Interviewer: The target is a putative pterin-4-alpha-carbinolamine dehydratase from Candidatus Peregrinibacteria: MDDLSKKKCKPCEGGVAAMTPEAVEAMLREVKDWKTDIAATTIAKTFQFGDFQDAIVFTNKVARIAEEENHHPDIFIHKYRNVTISLNTHAIGGLSENDFIMAAKIDGLVERPEIMMV

The starting design is a 91-residue minibinder: DEEAEELLEEMEEEVEEDDDEDNDLVIQVYLAKKLFKQIMRMMKEAKKGGNKEAIKAIKKALKIFRKYLKELLKEILEKKKEKEKEKKKNG

The predicted pose of the binder on its target:
């Protein structure tokens, strides 16, 4: 089974249409507990940690992935230990495969973070 | 749209006061705020371009969005009420 987290984000230039709501719903089944708005234009998920330092560590790991993939989420730290990540593709005013690739990579940070040596 | 802004602000305050961290509702409010900003941006662009058909369609979408916000606020308030009943029952 192909894993979205192993794919690489591709540049998304003008002229590419945003995913349809049906395509978004299908892709949501490939990531864990991400939610979308009623118009299927943004996906988001809140991650909860034991304390503020763990939330910050997670945020820095997300930032590293975002720089590597050149696709940057919005990151919202709130209630000191909650981190809400939201993703969309601004150039197309909606969602692209890149948003789901990022979501899958970010999910991987909380499932197996200790496996990443270095 | 002032009504949508007020509804979103009220909902945000209600979910922030809830210590039990209902992530589904917090996420729904967060996403609703982002969608509202996107709708307002689309309206601004449609008016700038004089696109009367787009303006009409966006007004229709905004009406539907306000209905959704009212339903979402109702759900938030209902869940707070259920939590109070649970507290009384459990002690």
């Amino acid at each position: 089974m192909d894993d979205l987290s192993k794919k690489k984000c591709k540049p998304c230039e003008g002229g590419v249409a945003a995913m349809t709501p049906e395509a978004v719903e299908a892709m949501l089944r490939e990531v864990k507990d991400w939610k979308t708005d009623i118009a299927a234009t943004t996906i988001a998920k809140t991650f909860q940690f034991g304390d503020f330092q763990d939330a910050i560590v997670f945020t820095n790991k997300v930032a590293r992935i975002a720089e590597e993939e050149n696709h940057h989420p919005d990151i919202f730290i709130h209630k000191y230990r909650n981190v809400t990540i939201s993703l969309n593709t601004h150039a197309i005013g909606g969602l692209s495969e890149n948003d789901f690739i990022m979501a899958a990579k970010i999910d991987g940070l909380v499932e197996r973070p200790e496996i990443m040596m270095v | 749209d002032e009504e949508a802004e007020e509804l979103l602000e009220e909902m945000e305050e209600e979910v922030e006061e809830d210590d039990d961290e209902d992530n589904d509702l917090v996420i729904q409010v967060y996403l609703a705020k982002k969608l509202f900003k996107q709708i307002m941006r689309m309206m601004k662009e449609a008016k700038k371009g004089g696109n009367k058909e787009a303006i009409k369609a966006i007004k229709k979408a905004l009406k539907i969005f306000r209905k959704y916000l009212k339903e979402l606020l109702k759900e938030i308030l209902e869940k707070k009420k259920e939590k109070e009943k649970e507290k009384k029952k459990n002690g």

Where do they meet?

Designer: The binder's second helix lies across target strands carrying Ala44, Thr46, Phe76, Thr84 and Ser86, and along a target loop that includes Lys35 through Ala39. The structures are computed and the effect of each swap is inferred from them, so nothing here is measured.

Interviewer: Round one makes Leu35→Glu in the binder's second helix. Any binding penalty?

Designer: Yes, a large predicted penalty, with no reliable bound arrangement. Leucine rests against the target's Asp37, Ile38 and Ala39. Glutamate probably suffers from bringing negative charge beside an aspartate and nonpolar side chains.

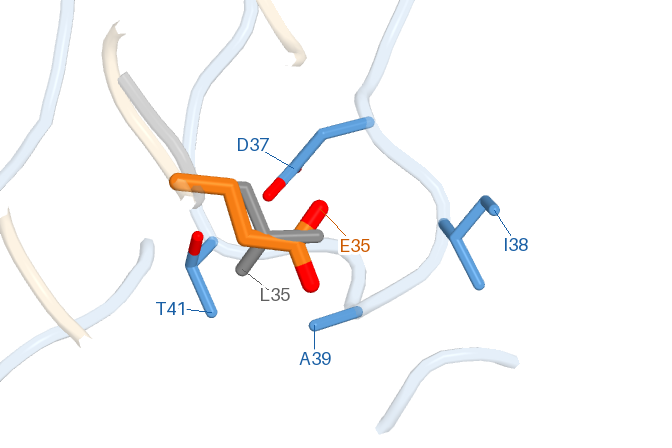
Leu35→Glu beside target Asp37, Ile38 and Ala39, with the old side chain gray, the new one orange and target residues blue. Dashes in these pictures mark polar contacts in a single prediction; the text counts only contacts that most of the models share.

Interviewer: Is binding lost with Asn23→Leu and Ile27→Ser, both in that helix?

Designer: No, it's predicted to improve, and this becomes the working design. Asn23 only grazes the target's Thr46, whereas leucine nestles against Thr46 and Gln48. Ile27 lies against target Lys35, Ala44, Lys45 and Thr46; serine trades that packing for hydrogen bonds to Thr46's backbone and side chain. The binder's Glu21 also gains a salt bridge to target Lys79 and a hydrogen bond to Asn82. This round can't divide the credit between the swaps.

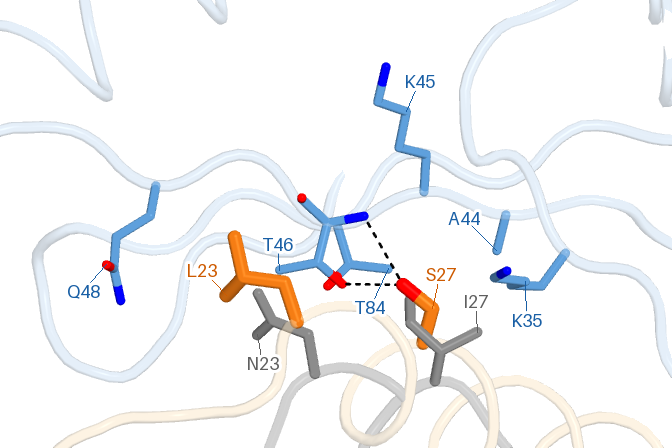
Asn23→Leu and Ile27→Ser with target Lys35, Ala44, Thr46 and Gln48.

Interviewer: Does Tyr30→Arg cost us anything?

Designer: Yes, the predicted loss is large, and no convincing complex forms. The binder's tyrosine covers the target's Phe76, Thr84 and Ser86 and hydrogen-bonds to Ser86. A flexible, charged arginine is presumably a poor substitute for that flat ring and its hydroxyl.

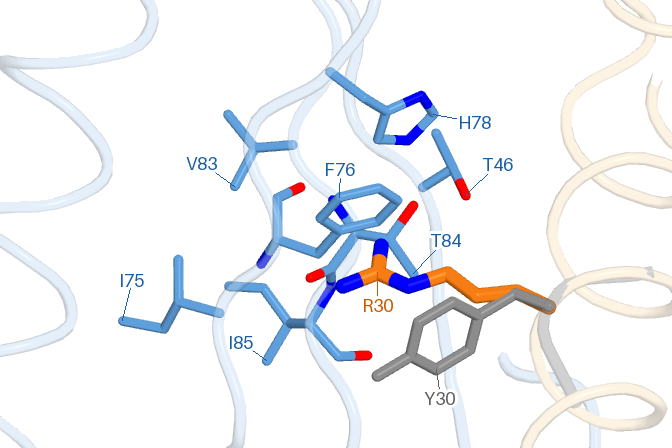
Tyr30→Arg laid onto the earlier design's pose, near target Phe76, His78 and Thr84.

Interviewer: Would Leu23→Tyr with Leu31→Pro leave it binding any differently from the working design?

Designer: Yes, far more weakly in the prediction, without a dependable pose. The binder's Leu31 sits among target Lys35, Thr36, Asp37, Thr42, Ile43 and Ala44. Proline lacks the backbone NH a helix needs, making it the likelier culprit, though tyrosine might also disturb Leu23's fit against target Thr46 and Gln48.

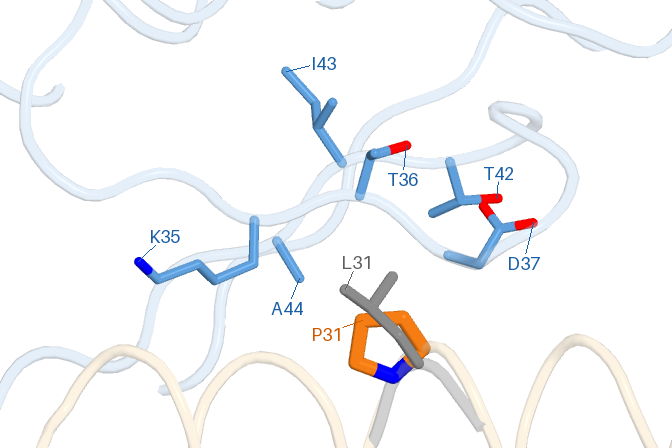
Leu31→Pro laid onto the earlier design's pose, among target Lys35, Asp37, Thr42 and Ala44.

Interviewer: How is the thermodynamic favourability of binding affected by Tyr30→Trp with Leu31→Met?

Designer: It's predicted to fall sharply. Methionine keeps leucine's target neighbours. Tryptophan still touches the target's Phe76 and Thr84 but loses both the packing and the hydrogen bond at Ser86, although the binder's Lys34 now bonds there. That points toward tryptophan, but methionine could also fit less snugly.

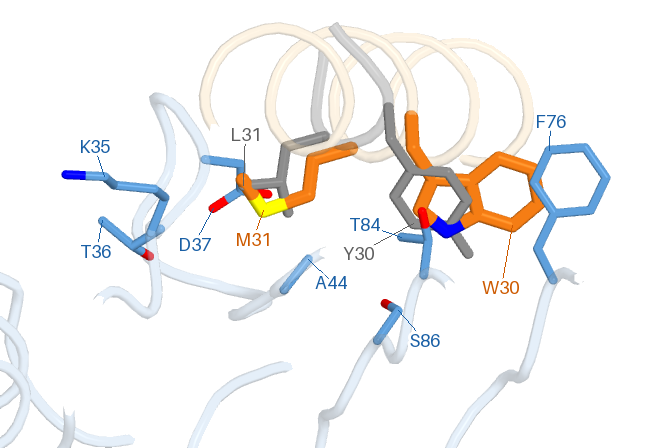
Tyr30→Trp and Leu31→Met with target Asp37, Ala44, Phe76, Thr84 and Ser86.

Interviewer: Do Glu16→Trp, in the first helix, and Leu23→Ser make this a weaker binder?

Designer: Yes, it's modelled as weaker. Tryptophan keeps the backbone hydrogen bond to the target's Lys79 and adds contact with His78. Serine gives up leucine's packing on target Thr46 and Gln48, only brushing Thr46. That lost packing plausibly explains the decline, though neither swap is tried alone.

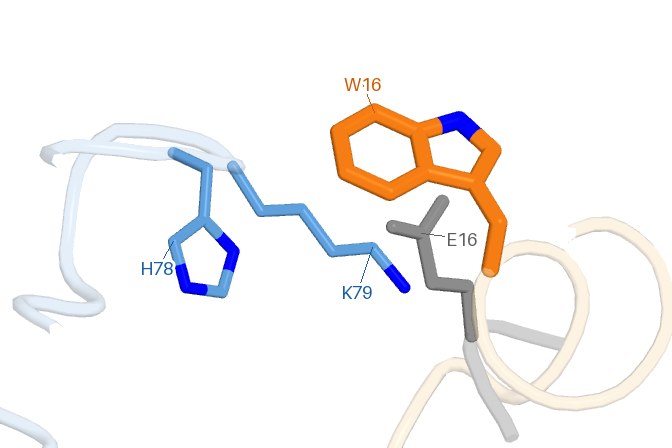
Glu16→Trp beside target His78 and Lys79.

Interviewer: Any penalty from Glu21→Tyr, in the loop before the second helix, together with Leu31→Gln?

Designer: Yes, a heavy computed penalty, leaving no trustworthy placement. The binder's Glu21 hydrogen-bonds to target Gln48 and Asn82 and pairs its charge with Lys79; tyrosine can't form that salt bridge. Glutamine puts a polar amide into the enclosed spot leucine fills. Either could be responsible.

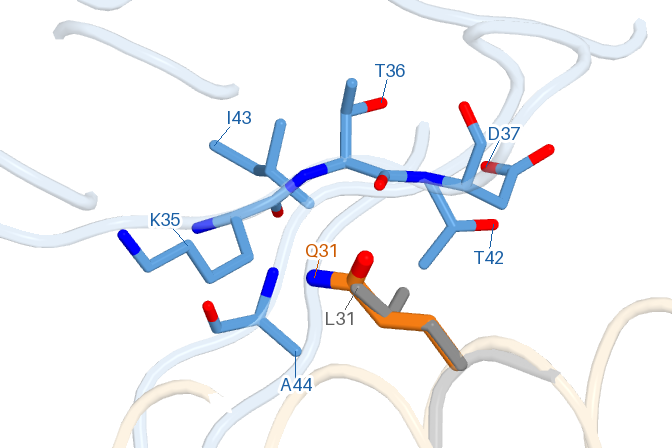
Leu31→Gln laid onto the earlier design's pose, among target Lys35, Asp37, Thr42 and Ala44.

Interviewer: Is binding lost with Ile76→Val in the binder's third helix?

Designer: No, predicted binding is preserved. Neither side chain makes lasting contact with the target. A backbone hydrogen bond appears between binder Asp19 and target Arg81, without evident benefit, and the working design keeps isoleucine.

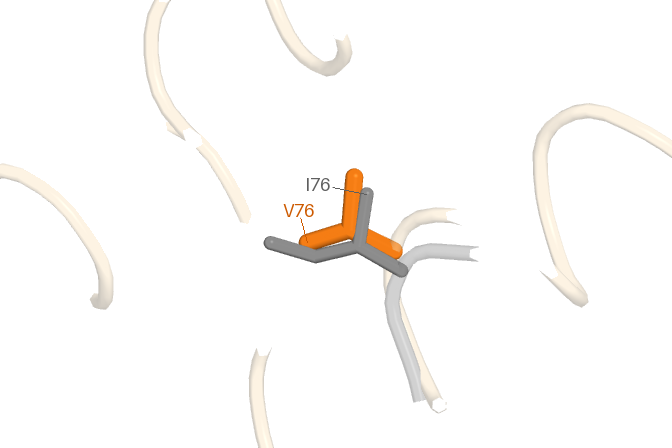
Ile76→Val, with no target residue close enough to draw.

Interviewer: Does Glu21→Gln with Leu35→Ile cost anything?

Designer: Yes, binding is expected to decline. Glutamine retains the hydrogen bonds to the target's Gln48 and Asn82 but loses the salt bridge to Lys79. Isoleucine, branching nearer the backbone, touches target Asp37 but no longer Ile38 or Ala39. Both losses could contribute.

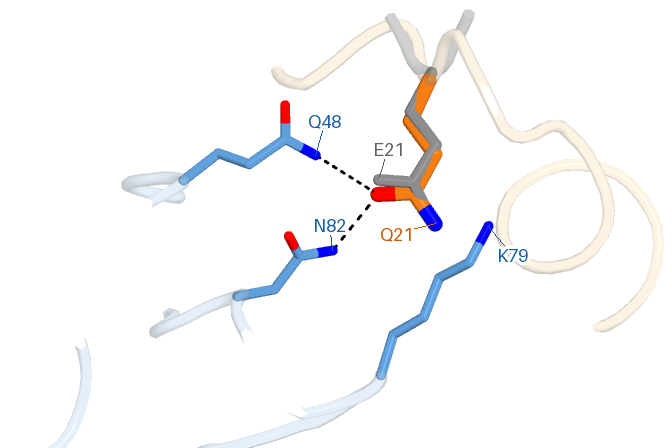
Glu21→Gln with target Gln48, Lys79 and Asn82.

Interviewer: Would Gln28→Leu, in the second helix, leave it binding any differently?

Designer: Yes, more strongly in the prediction, so it joins the working design. Both side chains lie against the target's Lys35, and the contacts alone don't explain the gain. Leucine may better suit the hydrocarbon stretch of that lysine, or help steady the helix.

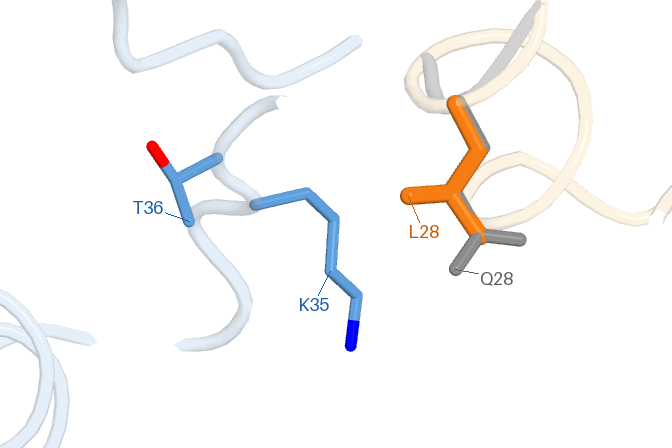
Gln28→Leu beside target Lys35 and Thr36.

Interviewer: What happens to the favourability of binding with Val26→Lys and Tyr30→Leu?

Designer: It drops steeply in the prediction, and the binder finds no convincing position. Valine leans on the target's Thr46, where lysine would introduce length and charge. Leucine offers neither tyrosine's ring for target Phe76 nor its hydroxyl for Ser86. That fits the other replacements of Tyr30, though lysine may share the blame.

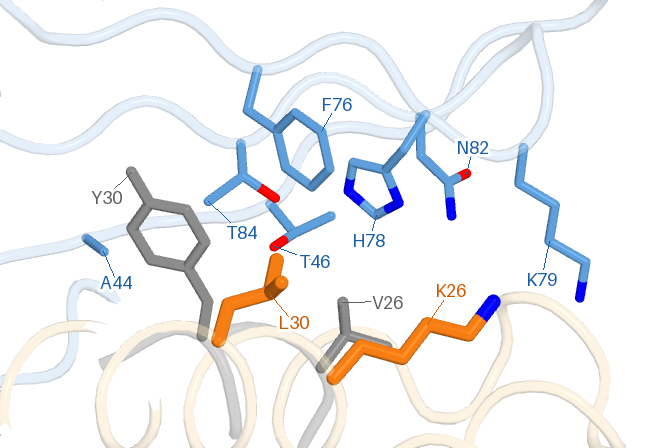
Val26→Lys and Tyr30→Leu laid onto the earlier design's pose, near target Thr46, Phe76 and Thr84.

Interviewer: Does Tyr68→Leu, in the third helix, make it a weaker binder?

Designer: Yes, predicted binding weakens. Both residues touch the target's Ile38, and the binder's Leu35 now reaches it too, so no missing contact accounts for this. Perhaps a flat ring covers Ile38 better.

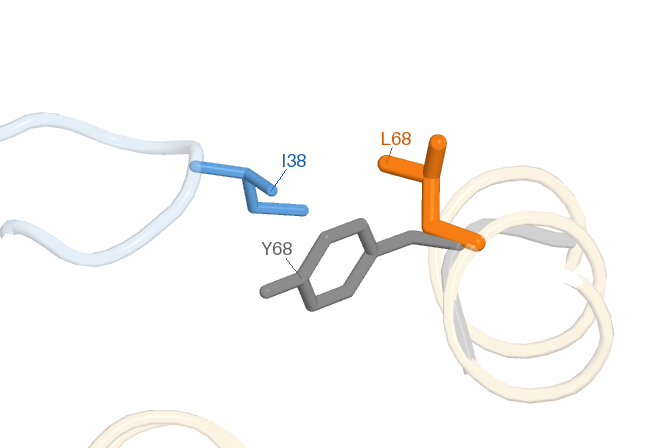
Tyr68→Leu beside target Ile38.

Interviewer: Any penalty from Glu14→Ala in the first helix?

Designer: None is predicted, and no bonus either. Neither residue engages the target consistently. The binder's Tyr30 loses touch with target Ala44 at no apparent cost, and the working design stays as it is.

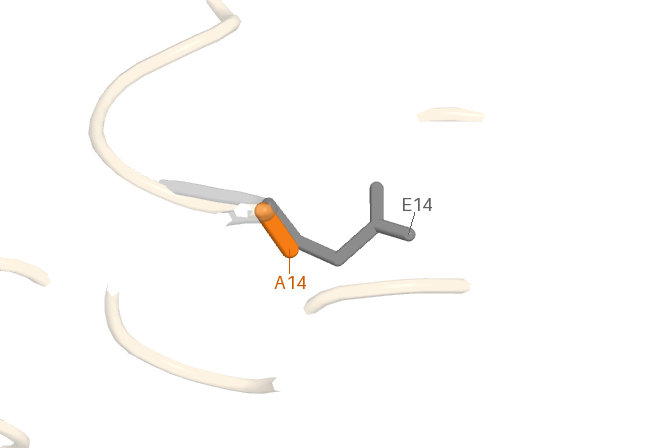
Glu14→Ala, with no target residue near enough to show.

Interviewer: Is binding lost with Ser27→Val?

Designer: Yes, modelled binding declines. Valine packs against the target's Lys35, Ala44, Lys45 and Thr46, much as the original isoleucine does, but can't make serine's hydrogen bonds to Thr46. Binder Asp18 also loses its backbone bond to target Lys79, and binder Leu23 its contact with Thr46. Since this swap comes alone, it suggests the hydroxyl is worth more here than nonpolar packing.

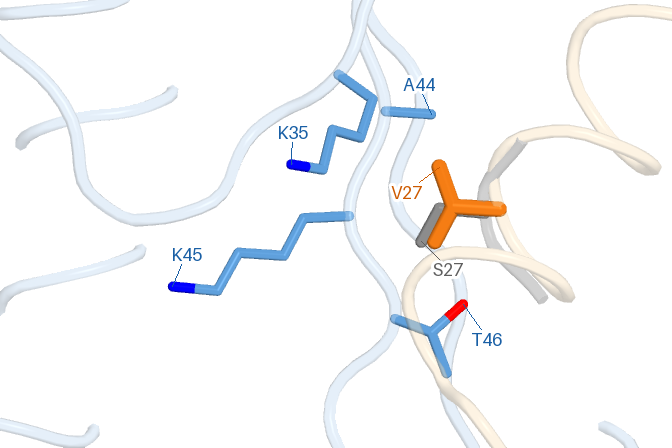
Ser27→Val with target Lys35, Ala44, Lys45 and Thr46.

Interviewer: Do Ser27→Thr and Tyr68→His cost us anything?

Designer: No cost; predicted binding holds, though without a gain neither is carried forward. Threonine is shaped like valine and likewise touches target Lys35, Ala44 and Lys45, yet it keeps serine's hydrogen bonds to Thr46, supporting the case for a hydroxyl. Histidine, like tyrosine, offers target Ile38 a ring. Both look tolerable, unless their effects cancel.

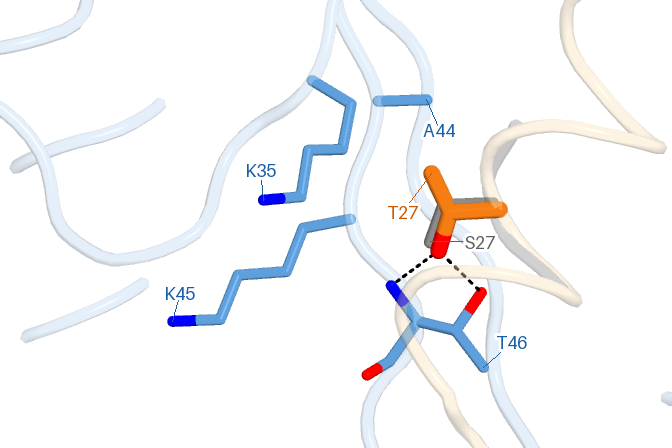
Ser27→Thr with target Lys35, Ala44, Lys45 and Thr46.

Interviewer: Would Leu35→Tyr leave it binding any differently?

Designer: No, essentially no differently in the prediction, and leucine stays. In the working design, leucine touches the target's Asp37 and Ala39; tyrosine touches Ile38 and Ala39. This spot apparently has room for a larger uncharged side chain.

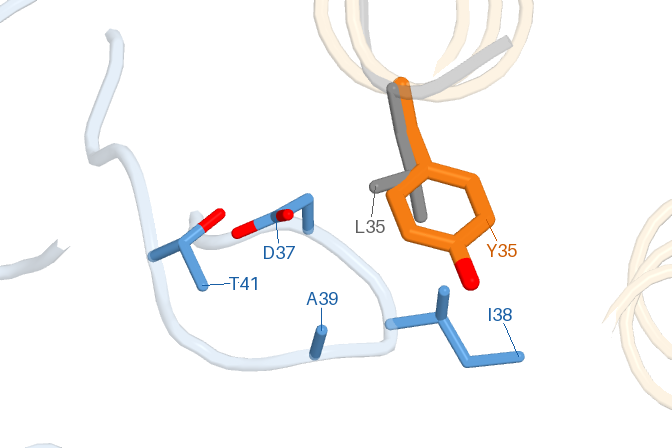
Leu35→Tyr beside target Asp37, Ile38 and Ala39.

Interviewer: Which design comes out best overall?

Designer: The one carrying Asn23→Leu, Ile27→Ser and Gln28→Leu. It's predicted to bind far better than the start, with a confidently modelled interface.

Its sequence is: DEEAEELLEEMEEEVEEDDDEDLDLVSLVYLAKKLFKQIMRMMKEAKKGGNKEAIKAIKKALKIFRKYLKELLKEILEKKKEKEKEKKKNG

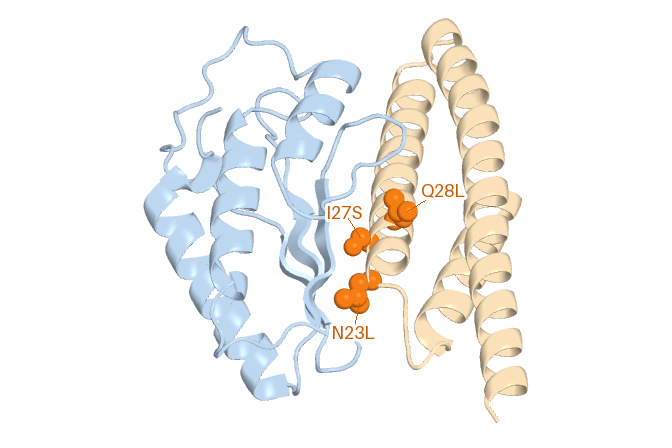
The whole final complex, with the target pale blue, the binder pale orange and side chains differing from the start as orange spheres.

Interviewer: So what does this target want from a binder?

Designer: The predictions favour an interface carried by the second helix. At binder position 30 they favour tyrosine, with its ring on target Phe76 and its hydroxyl at Ser86. At 31 they favour leucine, tucked between the target's loop and Ala44, although its replacements all come paired with other swaps. Position 27 prefers a small hydroxyl-bearing residue to hydrogen-bond with target Thr46. Leucine suits 23, against target Thr46 and Gln48, and 28, against target Lys35.

Around that core, they favour leucine or tyrosine at binder position 35 and, more tentatively, a ring at 68 for target Ile38 and glutamate at 21 for target Lys79. They argue against negative charge at 35, a purely nonpolar side chain at 27, replacing Tyr30, and proline or a polar residue at 31. The swaps at binder positions 14 and 76, away from the target, offer no predicted gain.